# Substitutions in a minibinder against a TfoX C-terminal domain

The surface this binder covers is a patch of helices and loops on a TfoX C-terminal domain-containing protein from Betaproteobacteria. It mixes hydrophobic side chains, charged groups and exposed backbone, and the 93-residue minibinder meets it with its first and third helices.

Target sequence: MTTTTTNTTTTPTPIERTPNIGPTLASELRGVGIDSLEALMRVGFWDAWLQLRRVNPERDGVPACLALAGAVAGVRWNHLPPRVRADIRQRVKAART

Starting binder sequence: SEDNEEEERIMEMADEAIHAGDDEELKRLMKRIRSIIRELKKELDRLKREEPNMSEEERAKAIKRVYRRLDAYYNLYGSILEARKEIKEKEAQ

Predicted complex (target, then binder):
């Protein structure tokens, strides 16, 4: 007999209350169906950045990508490891060309 | 774009100053960011009032671009503020 239910009821963190994410970025994320930190974590920062850029091609800058990566990692962007920040800068610049 | 390049350059300068614990450079960057935000708000006001040489679509795109830039600079400003607090806390030890 097994009645173990390990359900943890968690309310998603609204994307507006996610670190690194300002009101404009939050609105854009909702516009592509990403309305919570948990949703952003499932999509991943890179795919989220690509979705934002597809809707708004001028959303192609490094700061937004670093903000998304920091949010997923739970840290402010400048606390991401230096190698991670450099890789993101390189990926973003390559994707723009 | 030139906008993206400027944002990235300022972010890199901030990152270097934070790593070095250089509070004076961080103050200088905050002043520069405030000036940029001030100019962006002026541009936003102009775009919202009227631009007879722009279609409504062009004007809406320009406004979105300004909001994006404001968002980025506010986030950077906040990151610098937090870093300066951390530096001052270490100096007080």

Every structure and every effect on binding here is a computational prediction, not a measurement. Each variant is made from, and compared with, the working design, meaning the best binder so far. Substitutions are always in the binder, and target residues are labelled as such.

## Tyrosine in place of Glu82

Glu82, in the third helix, rests against target Arg76. With tyrosine there, the predicted result is impaired binding. The ring keeps that contact, but binder Ser79 loses its own with the arginine. A bulky side chain may fit poorly here.

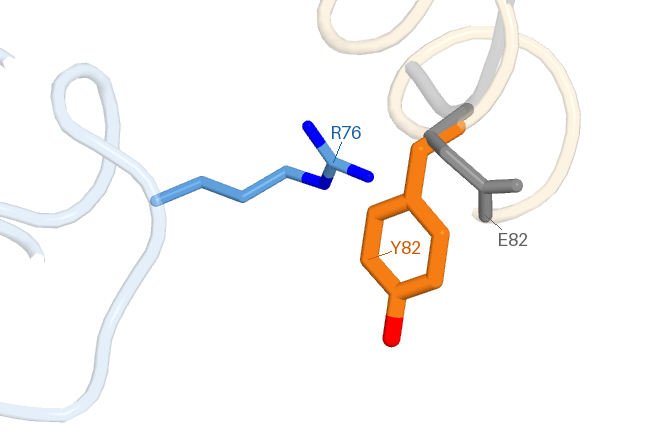
Tyrosine in place of Glu82 beside target Arg76, with the old side chain gray, the new one orange and target residues blue. Dashes in these pictures mark polar contacts in a single prediction; the text follows the consensus of the predictions, so the two can differ.

## Methionine in place of Glu8, tryptophan in place of Arg65

Glu8, in the first helix, hydrogen-bonds to the backbone of target Val62 and forms a salt bridge with target Arg96. Arg65, in the third, pairs with target Glu58. This variant is predicted to associate far less readily than the working design. It cannot be placed reliably on the target, so the cost of removing those charge pairs is only a guess.

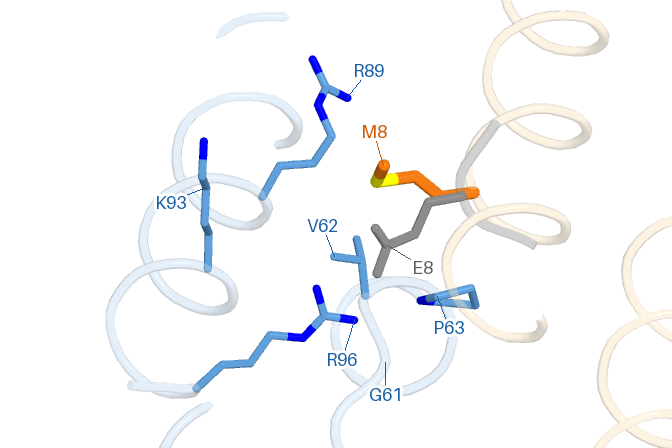
Methionine in place of Glu8, near target Val62 and Arg96.

## Asparagine in place of Glu82

Glu82, against target Arg76, becomes a shorter, neutral amide. This is a computed improvement, and Asn82 joins the working design. The contacts change just as they do with tyrosine, so they cannot explain the difference, though a compact side chain may suit this spot.

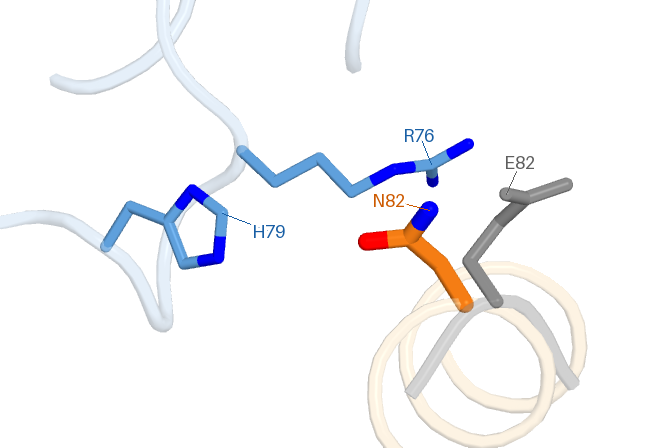
Asparagine in place of Glu82, near target Arg76 and His79.

## Glutamate in place of Arg68, leucine in place of Asn75

In the third helix, Arg68 lies against the like-charged target Arg59, while Asn75 grazes target Asn20, Ala67 and Trp77. What follows is a large predicted loss of binding. Glu68 pairs with target Arg59 but approaches the negative target Glu28, and Leu75 contacts target Asn20 and Trp77. Binder Glu8 also loses its backbone hydrogen bond. New repulsion or the loss of a polar group at 75 could be responsible.

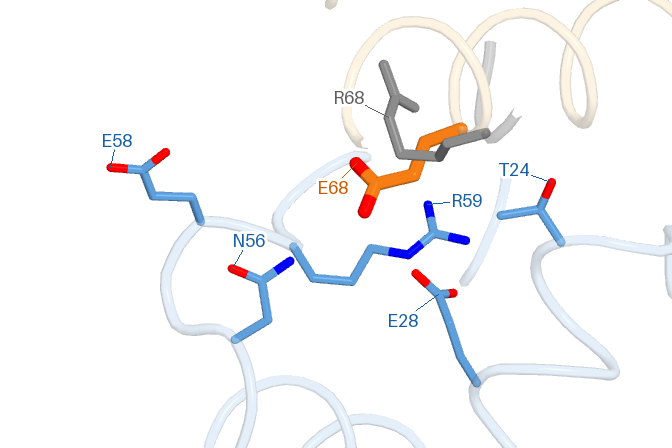
Glutamate in place of Arg68, near target Glu28 and Arg59.

## Glycine in place of Glu8, lysine in place of Asn82

Glu8 touches target Val62, Pro63 and Arg96, and Asn82 meets target Arg76. The variant is expected to bind far less readily, and no dependable arrangement emerges. Glycine may loosen the helix, or lysine may repel the arginine.

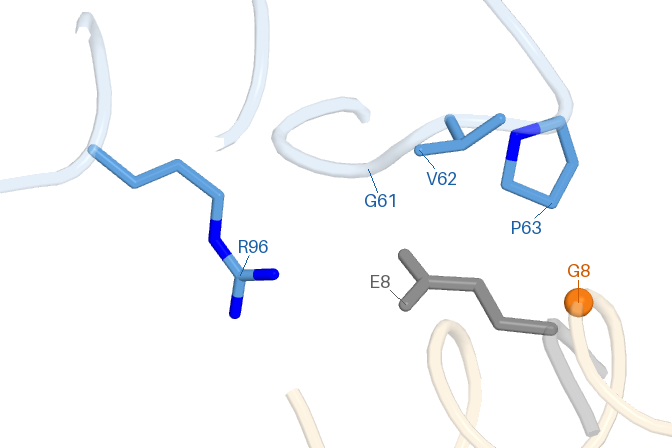
Glycine in place of Glu8, near target Val62, Pro63 and Arg96.

## Glutamine in place of Glu8, alanine in place of Arg68

These substitutions neutralize the partner of target Arg96 and trim the side chain lying along target Arg59. The computed outcome is a large regression. The binder's placement is too uncertain to read contacts, and neither change can be blamed alone.

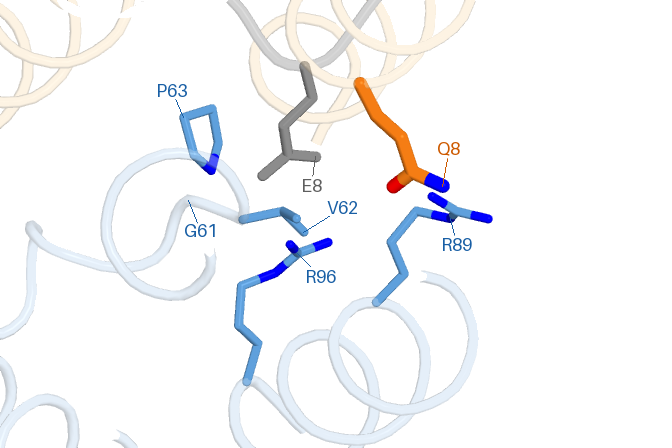
Glutamine in place of Glu8, near target Val62 and Arg96.

## Tyrosine in place of Met11

Met11, in the first helix, sits on a hydrophobic patch formed by target Pro63, Leu66 and Trp77. Tyrosine enhances predicted binding and is carried forward. It contacts the proline and tryptophan, while binder His19 gains hydrogen bonds to target Arg85 and the backbone of target Asn78. An aromatic ring plausibly complements the rings of this patch better than flexible methionine does.

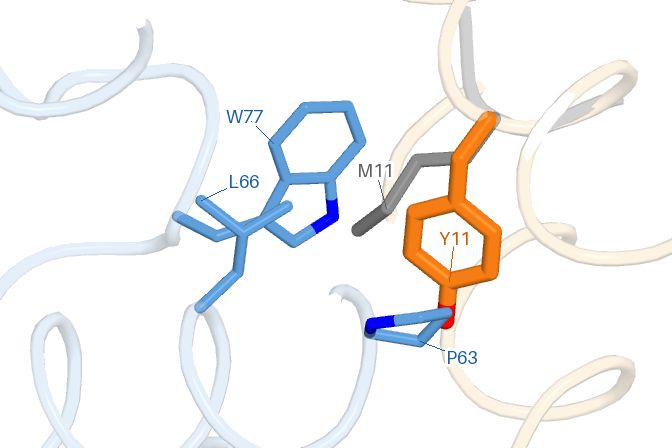
Tyrosine in place of Met11, near target Pro63, Leu66 and Trp77.

## Glutamine in place of Asp71

Asp71, in the third helix, touches target Gly22 and hydrogen-bonds to the backbone of target Thr24 and Leu25. The glutamine variant is modelled as associating far less readily. Those bonds persist, although binder His19 and Tyr67 lose bonds to target Asn78 and Thr24, respectively. The missing charge probably matters: a target helix begins here, and the free backbone NH groups of a first turn favor a carboxylate.

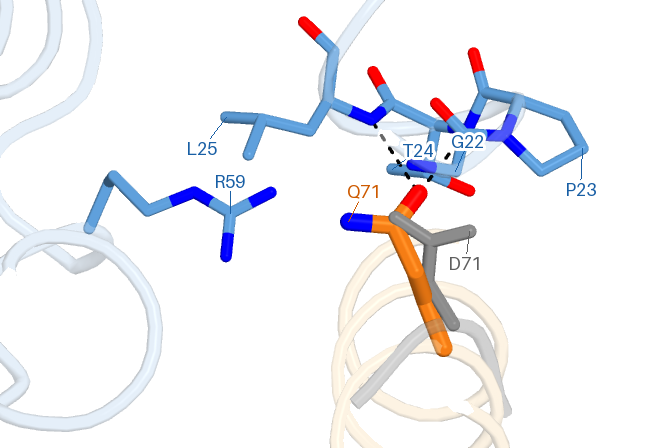
Glutamine in place of Asp71, near target Gly22, Thr24 and Leu25.

## Glutamate in place of Tyr11

Tyr11 lies against target Pro63 and Trp77. Glutamate marks a large predicted step back from the working design. It reaches target Leu66 and Trp77 and pairs with target Arg89, but leaves the proline. A salt bridge apparently cannot repay the cost of trading a ring for a charge on this nonpolar patch.

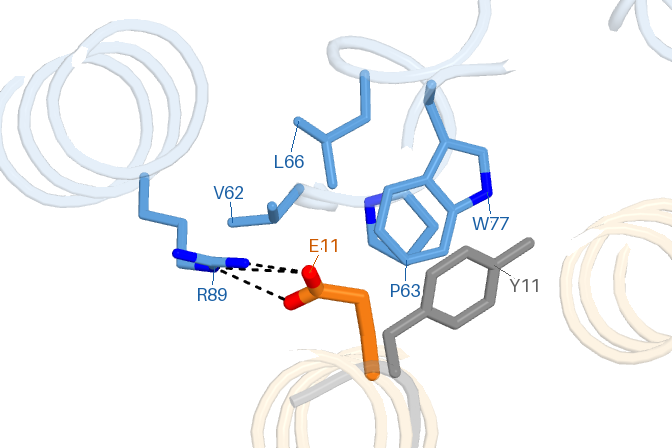
Glutamate in place of Tyr11, near target Leu66, Trp77 and Arg89.

## Glutamate in place of Asp71

Asp71 caps the target helix at Thr24 and Leu25. Lengthening it has no net effect on predicted binding, so aspartate stays. Glu71 keeps the backbone bonds and adds one to the side chain of target Thr24. Since the similarly sized glutamine fares so poorly, charge seems more important than length.

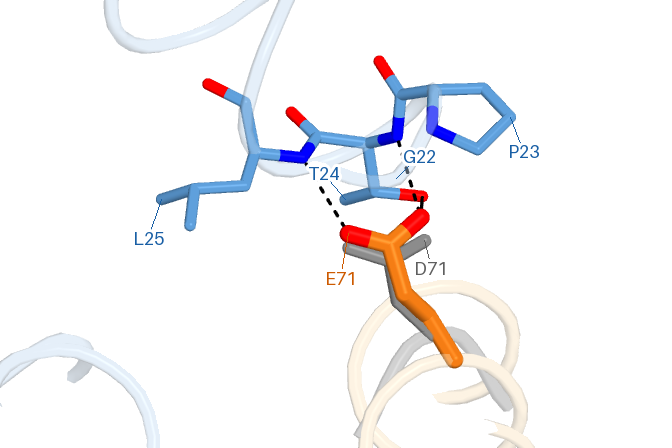
Glutamate in place of Asp71, near target Pro23, Thr24 and Leu25.

## Alanine in place of Glu8

Glu8 bonds to the backbone of target Val62 and pairs with target Arg96. The alanine variant is predicted to associate about as readily as the working design, which is retained. Ala8 still touches the valine, and binder Glu5 takes over the salt bridge, perhaps compensating. Losing glutamate therefore seems insufficient to explain the earlier paired results.

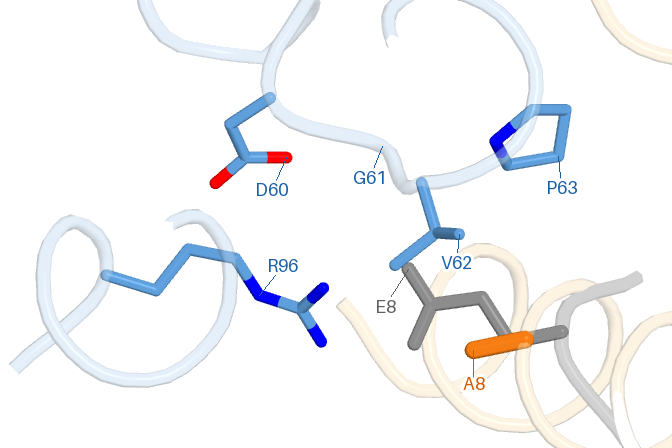
Alanine in place of Glu8, near target Val62 and Arg96.

## Valine in place of Tyr11

The ring that meets target Pro63 and Trp77 gives way to a small, branched side chain. The result is a large computed regression. Val11 reaches only target Leu66, and binder Asp15 also loses contact with the tryptophan. Hydrophobicity alone appears inadequate without the reach to cover the patch.

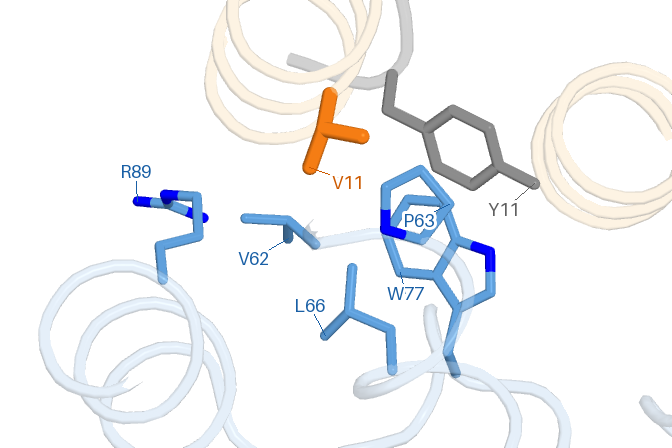
Valine in place of Tyr11, near target Pro63, Leu66 and Trp77.

## Lysine in place of Tyr67

Tyr67, in the third helix, hydrogen-bonds through its backbone to target Thr24. Lysine leaves predicted binding essentially unchanged and is not adopted. The bond survives, presumably because it needs no particular side chain.

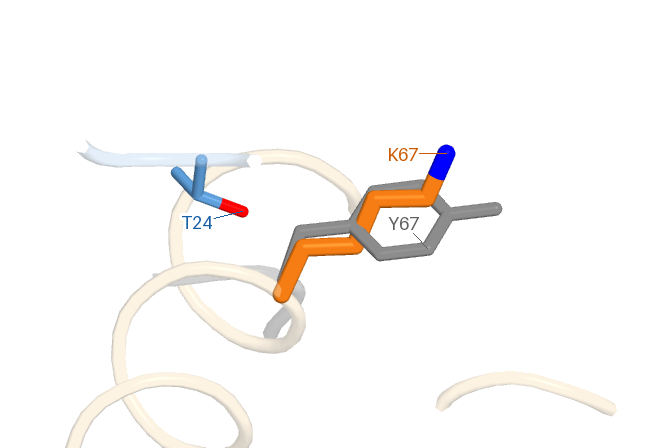
Lysine in place of Tyr67, near target Thr24.

## Glutamine in place of Ser79

Ser79, in the third helix, touches and hydrogen-bonds to target Trp77. The variant is expected to bind about as readily, and serine remains. Gln79 stays against the tryptophan but bonds to target Asn20 and Asn78 instead, apparently an even exchange.

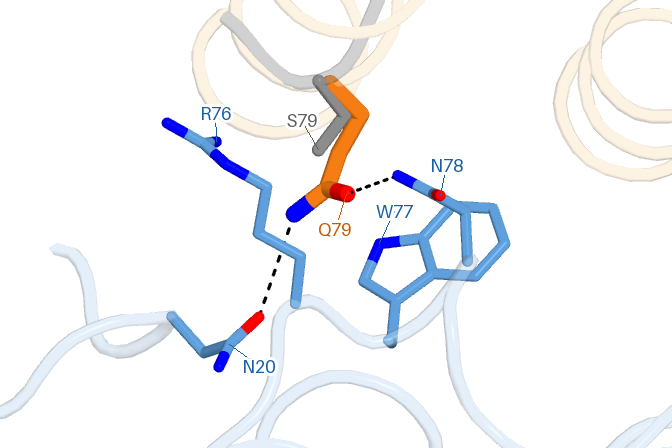
Glutamine in place of Ser79, near target Asn20, Trp77 and Asn78.

## Serine in place of Asn4, aspartate in place of Glu8

Early in the first helix, Asn4 hydrogen-bonds to target Asp60, while Glu8 engages target Val62, Pro63 and Arg96. Together the substitutions give a predicted improvement, and both enter the working design. Ser4 keeps the existing bond and adds one to the backbone of target Glu58. Asp8 preserves the backbone bond and salt bridge, and the backbone of binder Ser1 now bonds to target Asp60. Shorter side chains may seat this end better against the target loop, though neither earns the credit alone.

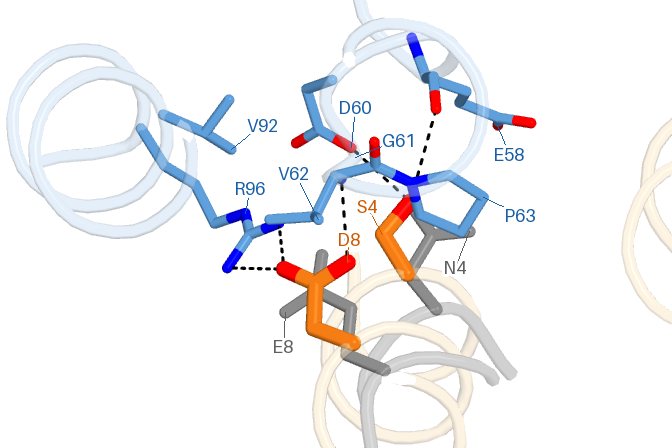
Serine in place of Asn4 and aspartate in place of Glu8, near target Glu58, Asp60, Val62 and Arg96.

## Valine in place of His19, aspartate in place of Arg68

His19, in the first helix, bonds to target Asn78 and Arg85, and Arg68 lies beside target Arg59. Weaker predicted binding follows. Val19 only brushes target Arg85. Asp68 pairs with target Arg59 and bonds to target Thr24, but sits near target Glu28. The lost histidine bonds, the new repulsion or both may outweigh the gains.

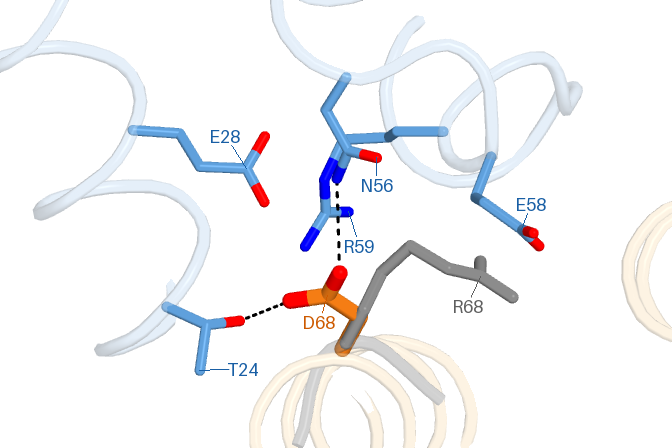
Aspartate in place of Arg68, near target Thr24, Glu28 and Arg59.

## Aspartate in place of Glu7, proline in place of Gly78

Glu7, in the first helix, skims target Pro63, and Gly78, in the third, skims target Arg76. The variant is modelled as associating about as readily and is not kept. Both positions remain peripheral, which may explain the tolerance, although proline usually strains a helix.

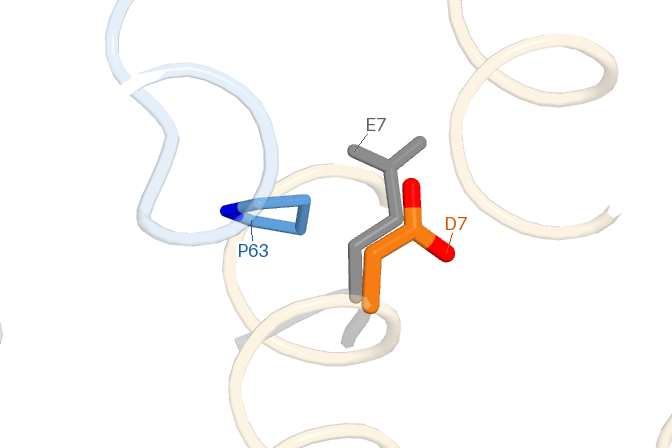
Aspartate in place of Glu7, near target Pro63.

## Isoleucine in place of Ala83

Ala83, in the third helix, scarcely reaches target Asn78. Isoleucine is a computed regression from the working design. It makes fuller contact with that asparagine, but binder Ile18 loses its contact there and binder His19 its bond to the backbone. The added bulk may displace more useful neighbors.

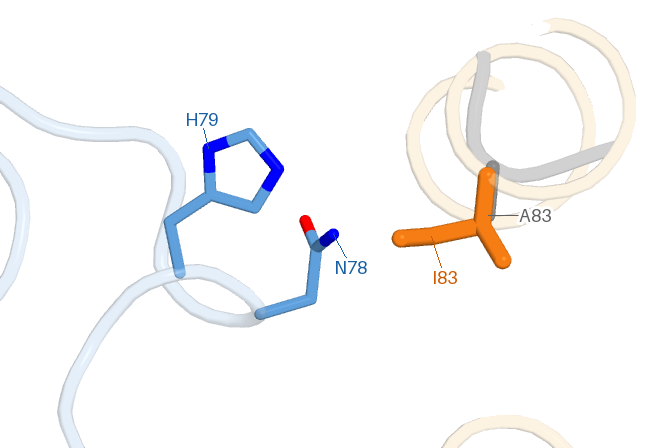
Isoleucine in place of Ala83, near target Asn78 and His79.

## Valine in place of Ile18

Ile18, in the first helix, leans on target Trp77 and Asn78. Shortening it impairs predicted binding. Val18 makes no lasting contact, and binder His19 loses its hydrogen bonds to target Asn78 and Arg85. Isoleucine's extra carbon seems to help hold this stretch in position.

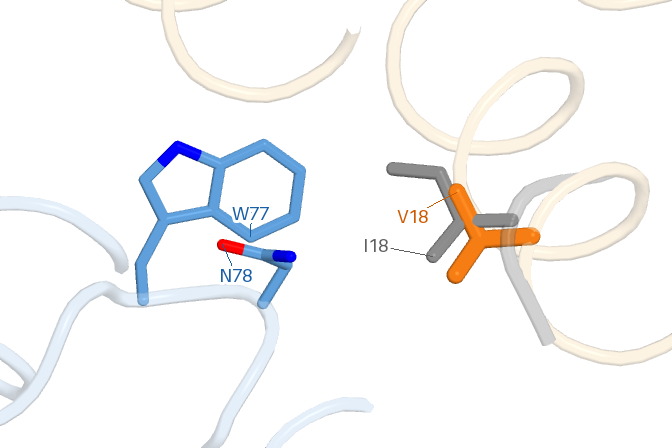
Valine in place of Ile18, near target Trp77 and Asn78.

## The resulting design

The best design overall has serine in place of Asn4, aspartate in place of Glu8, tyrosine in place of Met11 and asparagine in place of Glu82. It is predicted to bind far better than the starting binder, and its interface is modelled with confidence.

Final binder sequence: SEDSEEEDRIYEMADEAIHAGDDEELKRLMKRIRSIIRELKKELDRLKREEPNMSEEERAKAIKRVYRRLDAYYNLYGSILNARKEIKEKEAQ

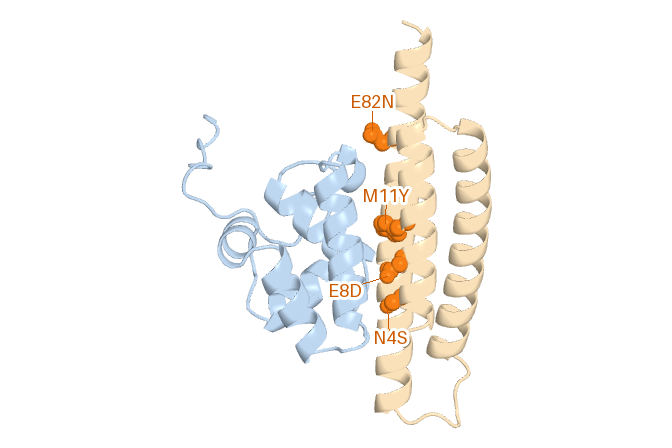
The whole final complex, with the target pale blue, the binder pale orange and side chains that differ from the start as orange spheres.

## What this target wants from a binder

The predictions favor a large aromatic side chain at binder position 11, covering target Pro63, Leu66 and Trp77, and a carboxylate at position 71, capping the target helix at Thr24 and Leu25. They also favor isoleucine at 18, a compact amide at 82, and serine at 4 together with aspartate at 8. In the modelled interface, binder His19 bonds to target Asn78 and Arg85, while the untested binder Asp15 pairs with target Arg85 and Arg89 and the untested binder Leu76 rests on target Trp77.

The predictions argue against a small or acidic residue at 11, a neutral amide at 71, a shorter side chain at 18, and bulk at 82 or 83. Every variant replacing binder Arg68 fares worse despite that residue's like-charged neighbor, but each carries a second substitution, so the warning is tentative. Positions 7, 67, 78 and 79 tolerate the changes tried, and position 8 accepts alanine. Across this surface, a new salt bridge or contact is no guarantee of better predicted binding, so it should be weighed against what nearby residues lose.